The target is an archaeal RNA 2',3'-cyclic phosphodiesterase: MVRCFIAIEIPGECRQELISAQEKLKKAPGLRANFVEGGNFHLTLRFLGELSESQIRKIKEIASKIKLRRFKAHFGKVGVFPSASFVRVIWMSLEPSEEAKRLARRINDYLGTIDEKFKSHVTLARVKEVINQRALEKALESIHVPEKEFEIKEFKLKKSTLTPKGPVYEDICTFPLG

The starting design is a 71-residue minibinder: MEEGIRKVLESLNGRDFKSNEEFARTFVSLLEKFLSKEELEKLKKSPYWKVSPFDLFDYLFDMYGPNVSFQ

The predicted pose of the binder on its target:
């Protein structure tokens, strides 16, 4: 059994924008967080859970039939969860969200599973401790969100392996958009 | 389990907490509220359950957090 999910991986030419946002956060005194590695930036379209090898083959076949055009996107805003006053996750939005929503809905339609609320966010950091709330707020406000457009040309089936140091992600298959 | 975890995350969304301890107690309480006995027992066998509530939260958010909105 292999833990799988479907995602848009952030293109390599756009990762520096996310890394730059992370560098602003790393400068905040009193912030302890786990920062997502540059190769791991992604937007999750669908979590699949634990799959057998035969189920993975079926998912590959289903996903290969998805016919949607490639689309342009840009980063929109930096957000937090659960709230601005108590931060556990720091994320960046991918805009416009309608294009990614359309892809996520198409995946759900083909998989014949429960329709889930879509989110269009890329995790930057998982916060462990905040000693200085004002420093964190200033760092969040200092992040420049670039309007540089990039093209989403593919989506991926990925596997997640849990380790004592956290999840490790690997590609199973890449599916081009038209 | 997915539905229950999503209800936990939705209940946390927008809330303020005065401490990491308050967050952890609330998170665990919500898991007990929204998960069935069988789901909770399965989750308790996860290595993240024994480490800390924060590592468990990070894991569950990573896996199930597609309901975090851009509101």
């Amino acid at each position: 059994m292999v833990r799988c999910f479907i995602a848009i991986e952030i293109p390599g030419e756009c990762r520096q924008e996310l890394i730059s946002a992370q560098e602003k956060l790393k400068k905040a005194p009193g912030l302890r967080a786990n920062f997502v590695e540059g190769g791991n930036f992604h937007l999750t379209l669908r979590f699949l859970g634990e799959l057998s090898e035969s189920q993975i083959r079926k998912i590959k076949e289903i996903a290969s039939k998805i016919k949607l055009r490639r689309f342009k996107a840009h980063f929109g805003k930096v957000g937090v969860f659960p709230s601005a006053s108590f931060v556990r996750v720091i994320w960046m939005s991918l805009e416009p969200s309608e294009e990614a929503k359309r892809l996520a809905r198409r995946i759900n339609d083909y998989l014949g599973t429960i329709d889930e609320k879509f989110k269009s966010h890329v995790t930057l950091a998982r916060v462990k401790e905040v000693i200085n709330q004002r420093a964190l707020e200033k760092a969040l406000e200092s992040i420049h969100v670039p309007e540089k457009e990039f093209e989403i040309k593919e989506f991926k089936l990925k596997k997640s392996t849990l380790t004592p140091k956290g999840p490790v992600y690997e590609d199973i298959c890449t599916f081009p958009l038209g | 389990m997915e539905e229950g975890i999503r209800k936990v995350l939705e209940s946390l969304n927008g809330r303020d907490f005065k401490s990491n301890e308050e967050f952890a107690r609330t998170f665990v309480s919500l898991l007990e509220k929204f998960l069935s006995k069988e789901e909770l027992e399965k989750l308790k066998k996860s290595p993240y359950w024994k480490v800390s509530p924060f590592d468990l939260f990070d894991y569950l958010f990573d896996m199930y957090g597609p309901n975090v909105s851009f509101q």

The site combines exposed hydrophobic target residues (Phe47, Phe81, Phe86, Val89, Trp91) with basic ones (Arg3, Arg88, Arg126, Lys128). The binder meets it mainly through helix 5 and the loop after helix 1. All structures and outcomes here are computed, so real binding may differ.

Step 1. Binder Asp16, in a loop, hydrogen-bonds to target Ser85, while Tyr48 in helix 4 rests on target Leu162. Is the predicted effect of Asp16→Ile/Tyr48→Gly on affinity positive, negative or null?

Result: Negative, so the starting design remains the running best. Ile16 touches Ser85 without a hydrogen bond, and Gly48 hardly reaches Leu162. Either loss could outweigh the contacts gained elsewhere.

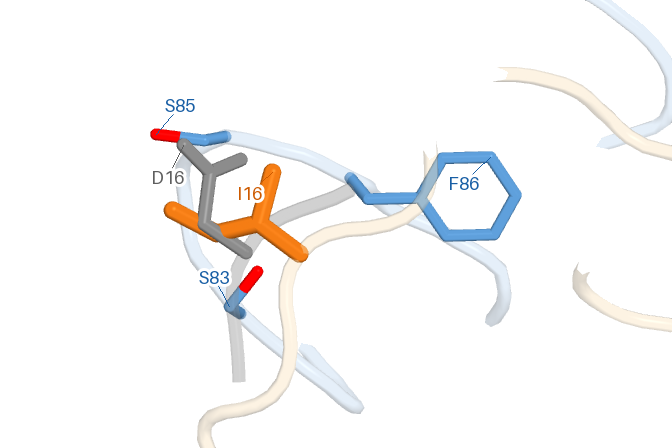
Asp16→Ile beside target Ser83, Ser85 and Phe86, with the old side chain gray, the new one orange and target residues blue. These views use one predicted model apiece and draw its polar contacts as dashes; the description keeps to bonds found in a majority of the models.

Step 2. Binder Tyr59 in helix 5 hydrogen-bonds to target Arg3 and lies against it and Leu162. Does Tyr59→Trp improve predicted affinity?

Result: No, it holds steady, and Tyr59 stays. Tryptophan only grazes Arg3, suggesting that the tyrosine's contacts contribute little.

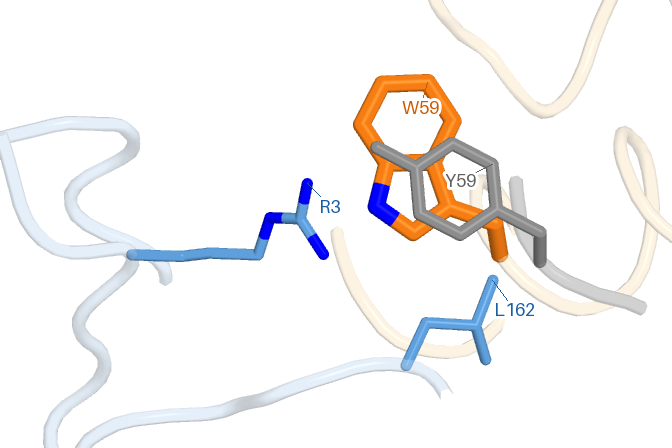
Tyr59→Trp beside target Arg3 and Leu162.

Step 3. Binder Asp58 in helix 5 forms salt bridges with target Arg88 and Lys128 and touches Arg126. Is Asp58→Glu expected to help binding or be a liability?

Result: Neither, and it is set aside. Glutamate keeps the Lys128 bridge and Arg126 contact but loses Arg88, which binder Asn20 now hydrogen-bonds. Either acid seems to suit this basic patch.

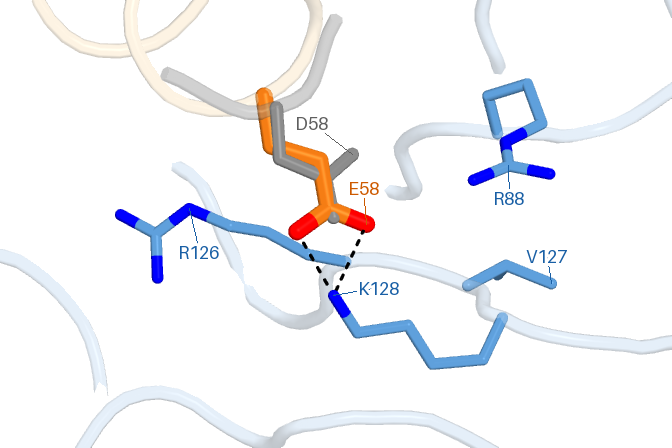
Asp58→Glu beside target Arg88, Arg126 and Lys128.

Step 4. Binder Phe54 in helix 5 leans on target Arg88, and loop residue Asn67 brushes target Lys117. How would Phe54→Leu/Asn67→Phe change modelled engagement with the target?

Result: It strengthens engagement, and both substitutions enter the running best. Leu54 has little contact with Arg88, while Phe67 settles against target Lys117 and Phe118, and binder Phe23 reaches target Pro82. Added nonpolar packing may help, but neither substitution can be credited alone.

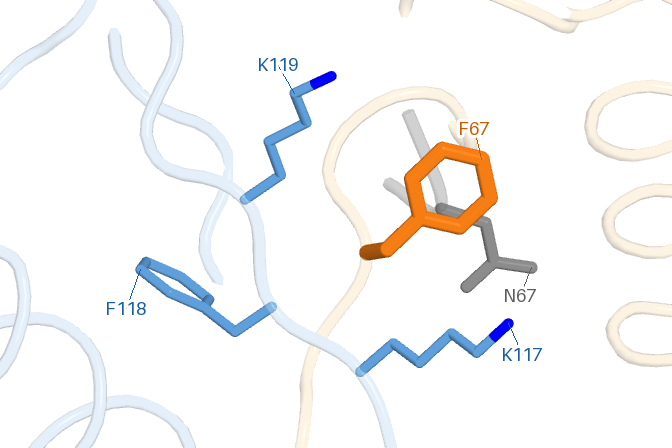
Asn67→Phe beside target Lys117, Phe118 and Lys119.

Step 5. Binder Arg6 in helix 1 forms a salt bridge with target Asp115. Is the computed effect of Arg6→Trp positive, negative or null?

Result: Null, so Arg6 remains. Tryptophan lies against Asp115, and small gains appear elsewhere. The salt bridge seems replaceable.

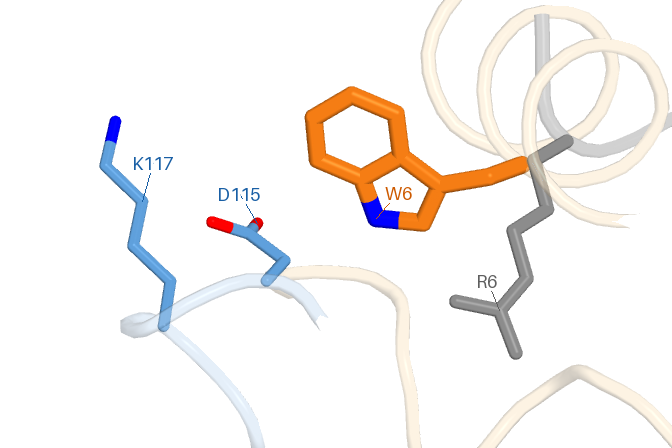
Arg6→Trp beside target Asp115 and Lys117.

Step 6. Binder Asp62 in helix 5 pairs with target Arg126 and hydrogen-bonds to Tyr169, while terminal Gln71 has no lasting partner. Does Asp62→Phe/Gln71→Phe raise predicted affinity?

Result: No, affinity drops, and the pair is discarded. Phe62 rests on Tyr169, and Phe71 skims target Lys119. A nonpolar ring at 62 may leave polar neighbours unsatisfied, though Phe71 could also be responsible.

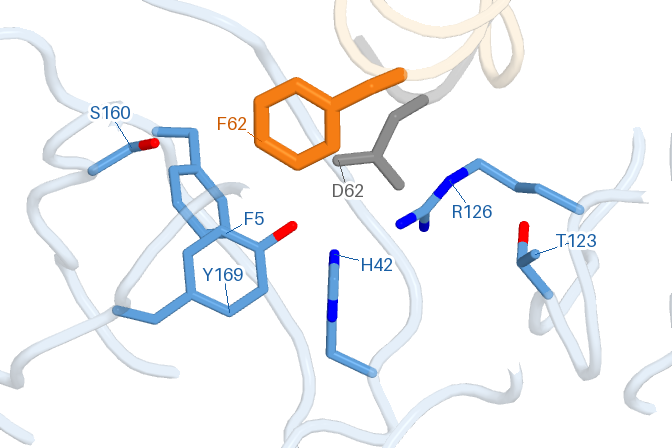
Asp62→Phe beside target His42, Thr123, Arg126 and Tyr169.

Step 7. Binder Asp62 thus keeps its links to target Arg126 and Tyr169. Would Asp62→Glu improve modelled binding, or be a liability?

Result: It is neutral, and Asp62 stays. Glutamate trades those links for hydrogen bonds to target His42 and Thr123, plus a backbone bond to Thr44. Having polar partners may matter more here than which ones they are.

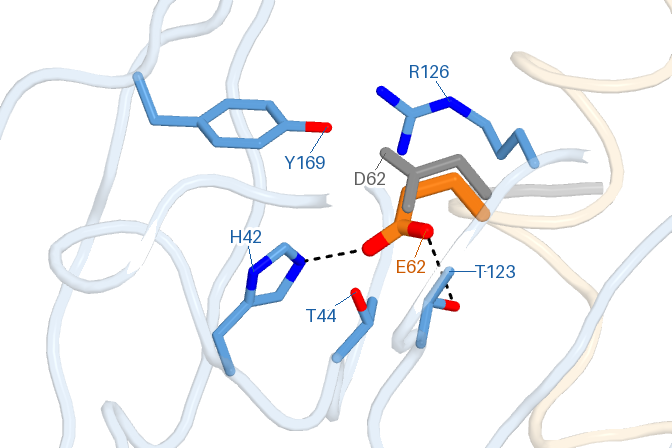
Asp62→Glu beside target His42, Thr44, Thr123, Arg126 and Tyr169.

Step 8. In the loop after helix 1, binder Gly14 makes a backbone hydrogen bond with target Pro82, and Phe17 sits against Pro82 and Phe86. How would Gly14→Lys/Phe17→Leu change predicted engagement?

Result: It weakens engagement greatly, and both are dropped. Lys14 finds no stable partner, Leu17 retains only Phe86, and binder Arg15 and Asp16 lose their hydrogen bonds to target Ser83 and Ser85. The loop's fit may depend on glycine's flexibility, the aromatic ring or both.

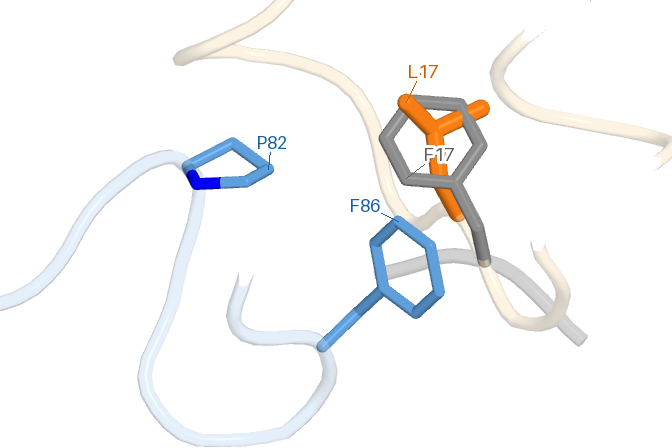
Phe17→Leu beside target Pro82 and Phe86.

Step 9. Binder Phe57 in helix 5 nestles among target Phe81, Arg88 and Val89. Is the expected effect of Phe57→Trp positive, negative or null?

Result: Strongly negative, so Phe57 is retained. Tryptophan loses Val89, and two other contacts vanish: binder Phe23 with target Pro82, and binder Asp55 with target Lys128. The larger ring probably fits poorly and displaces its neighbours.

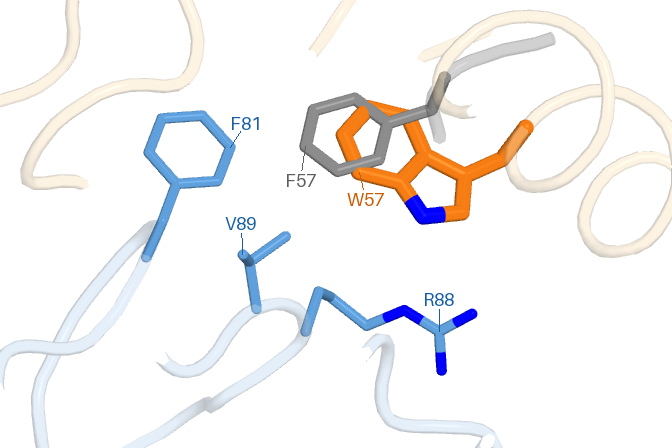
Phe57→Trp beside target Phe81, Arg88 and Val89.

Step 10. Binder Phe67 lies against target Lys117 and Phe118. Does Phe67→Ile improve computed affinity?

Result: No, affinity is steady, and Phe67 stays. Isoleucine only brushes target Asp115 and Lys117, so the ring's packing may not be what drove step 4.

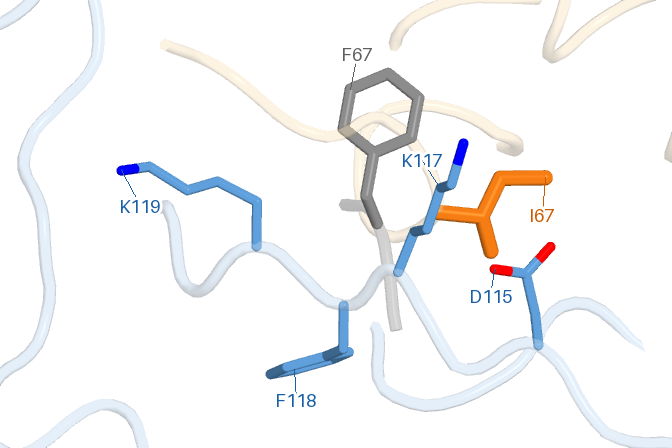
Phe67→Ile beside target Asp115, Lys117, Phe118 and Lys119.

Step 11. Binder Pro66, in the loop after helix 5, contacts target Thr44 and His121. Is Pro66→Asn predicted to help binding or hinder it?

Result: It improves binding and joins the running best. Asn66 hydrogen-bonds to the target backbone at Thr44, Lys119 and His121, bonds to the His121 side chain and touches Phe118. Proline has no hydrogen-bond donor, so asparagine's side-chain amide and backbone NH probably suit this polar spot better.

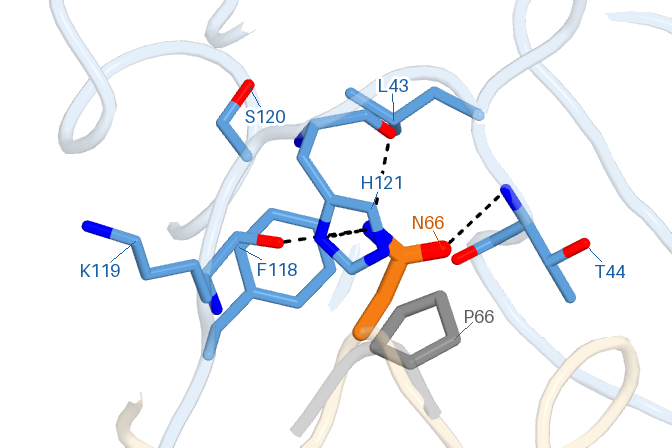
Pro66→Asn beside target Thr44, Phe118, Lys119 and His121.

Step 12. Binder Met63 in helix 5 rests on target Phe47. How would Met63→Asn alter modelled engagement?

Result: It leaves engagement about the same, and Met63 remains. Asparagine also touches Phe47, so a long hydrophobic chain seems unnecessary.

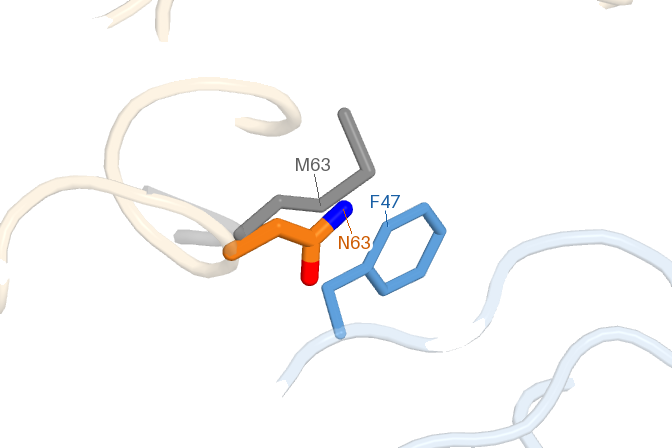
Met63→Asn beside target Phe47.

Step 13. Binder Phe17 still sits against target Pro82 and Phe86. Is the predicted effect of Phe17→Tyr positive, negative or null?

Result: Negative, so Phe17 is kept. Tyrosine retains both partners, yet binder Asp62 and Asn66 lose hydrogen bonds to target Thr44, and binder Phe70 leaves target His121. The hydroxyl may shift the binder slightly, but the local contacts do not explain the drop.

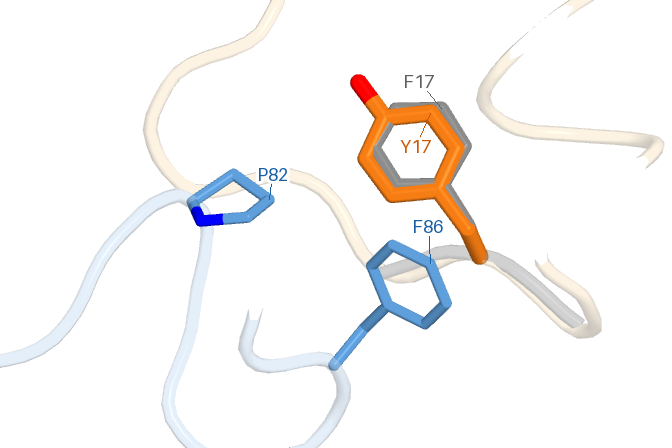
Phe17→Tyr beside target Pro82 and Phe86.

Step 14. Binder Leu9 in helix 1 lightly touches target Phe81, and Asn20 in helix 2 hydrogen-bonds to the target backbone at Lys128. Does Leu9→Tyr/Asn20→Asp increase expected affinity?

Result: No, affinity falls, and neither is adopted. Tyr9 packs against Phe81, but Asp20 loses the hydrogen bond, perhaps because its side chain cannot donate one. Binder Phe23 also leaves target Pro82, and binder Asp62 leaves target Tyr169. Either substitution could be the cause.

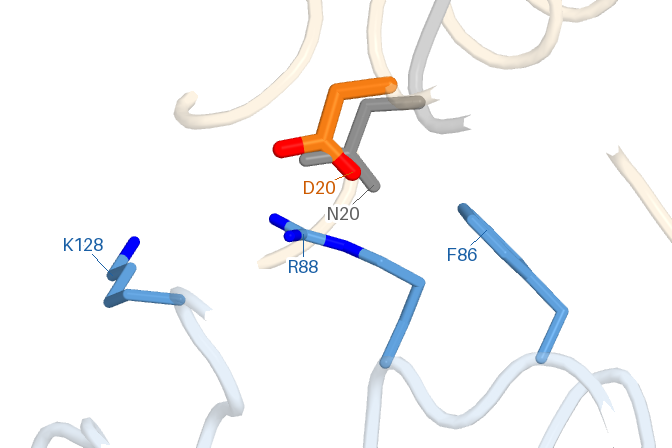
Asn20→Asp beside target Phe86, Arg88 and Lys128.

Step 15. Binder loop residue Asn13 lies on target Phe81, and Met63 on target Phe47. Would Asn13→Ser/Met63→Glu aid predicted binding, or be a liability?

Result: It is a large liability, and the running best stands. The binder docks differently, with Ser13 lacking a steady contact and Glu63 bonding to target His121, Thr123 and Arg126. Since asparagine is tolerated at 63, the new charge or the loss of Asn13 is a likelier cause than losing methionine.

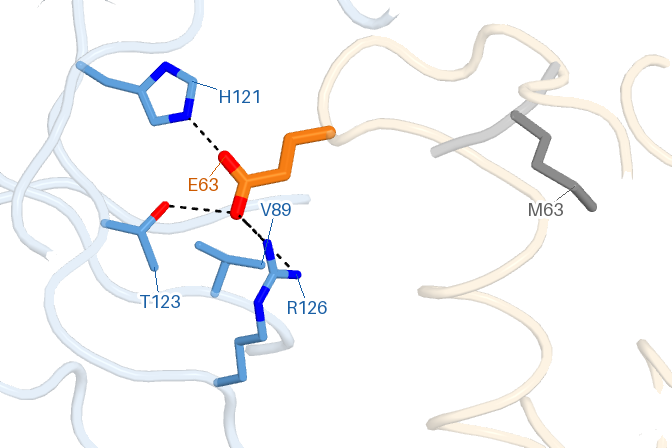
Met63→Glu beside target His121, Thr123 and Arg126, with the old binder laid onto the new pose.

The best design carries Phe54→Leu/Pro66→Asn/Asn67→Phe and is predicted to bind far better than the start, with a confidently modelled interface: MEEGIRKVLESLNGRDFKSNEEFARTFVSLLEKFLSKEELEKLKKSPYWKVSPLDLFDYLFDMYGNFVSFQ

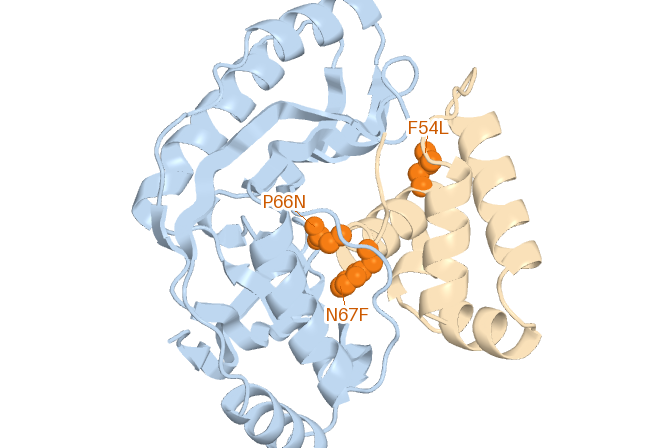
The final complex, with the target pale blue, the binder pale orange and side chains that differ from the start as orange spheres.

For this target, the predictions favor phenylalanine at binder positions 17 and 57, against the target's Pro82/Phe86 and Phe81/Val89 patches. Binder Phe23, Phe61 and Phe70 extend that packing, though their importance is untested. They also favor asparagine at 66 to bond with the target backbone, acids at 58 and 62 facing the basic and polar patch, and Leu54 together with a hydrophobic residue at 67. Binder positions 6, 59 and 63 accept some variation.

The predictions argue against enlarging Phe57 or adding a hydroxyl to Phe17. Less certainly, because the evidence comes from paired substitutions, they favor preserving the binder's loop from Asn13 to Asp16 and the hydrogen bond from Asn20, and avoiding a ring at 62 or a negative charge at 63.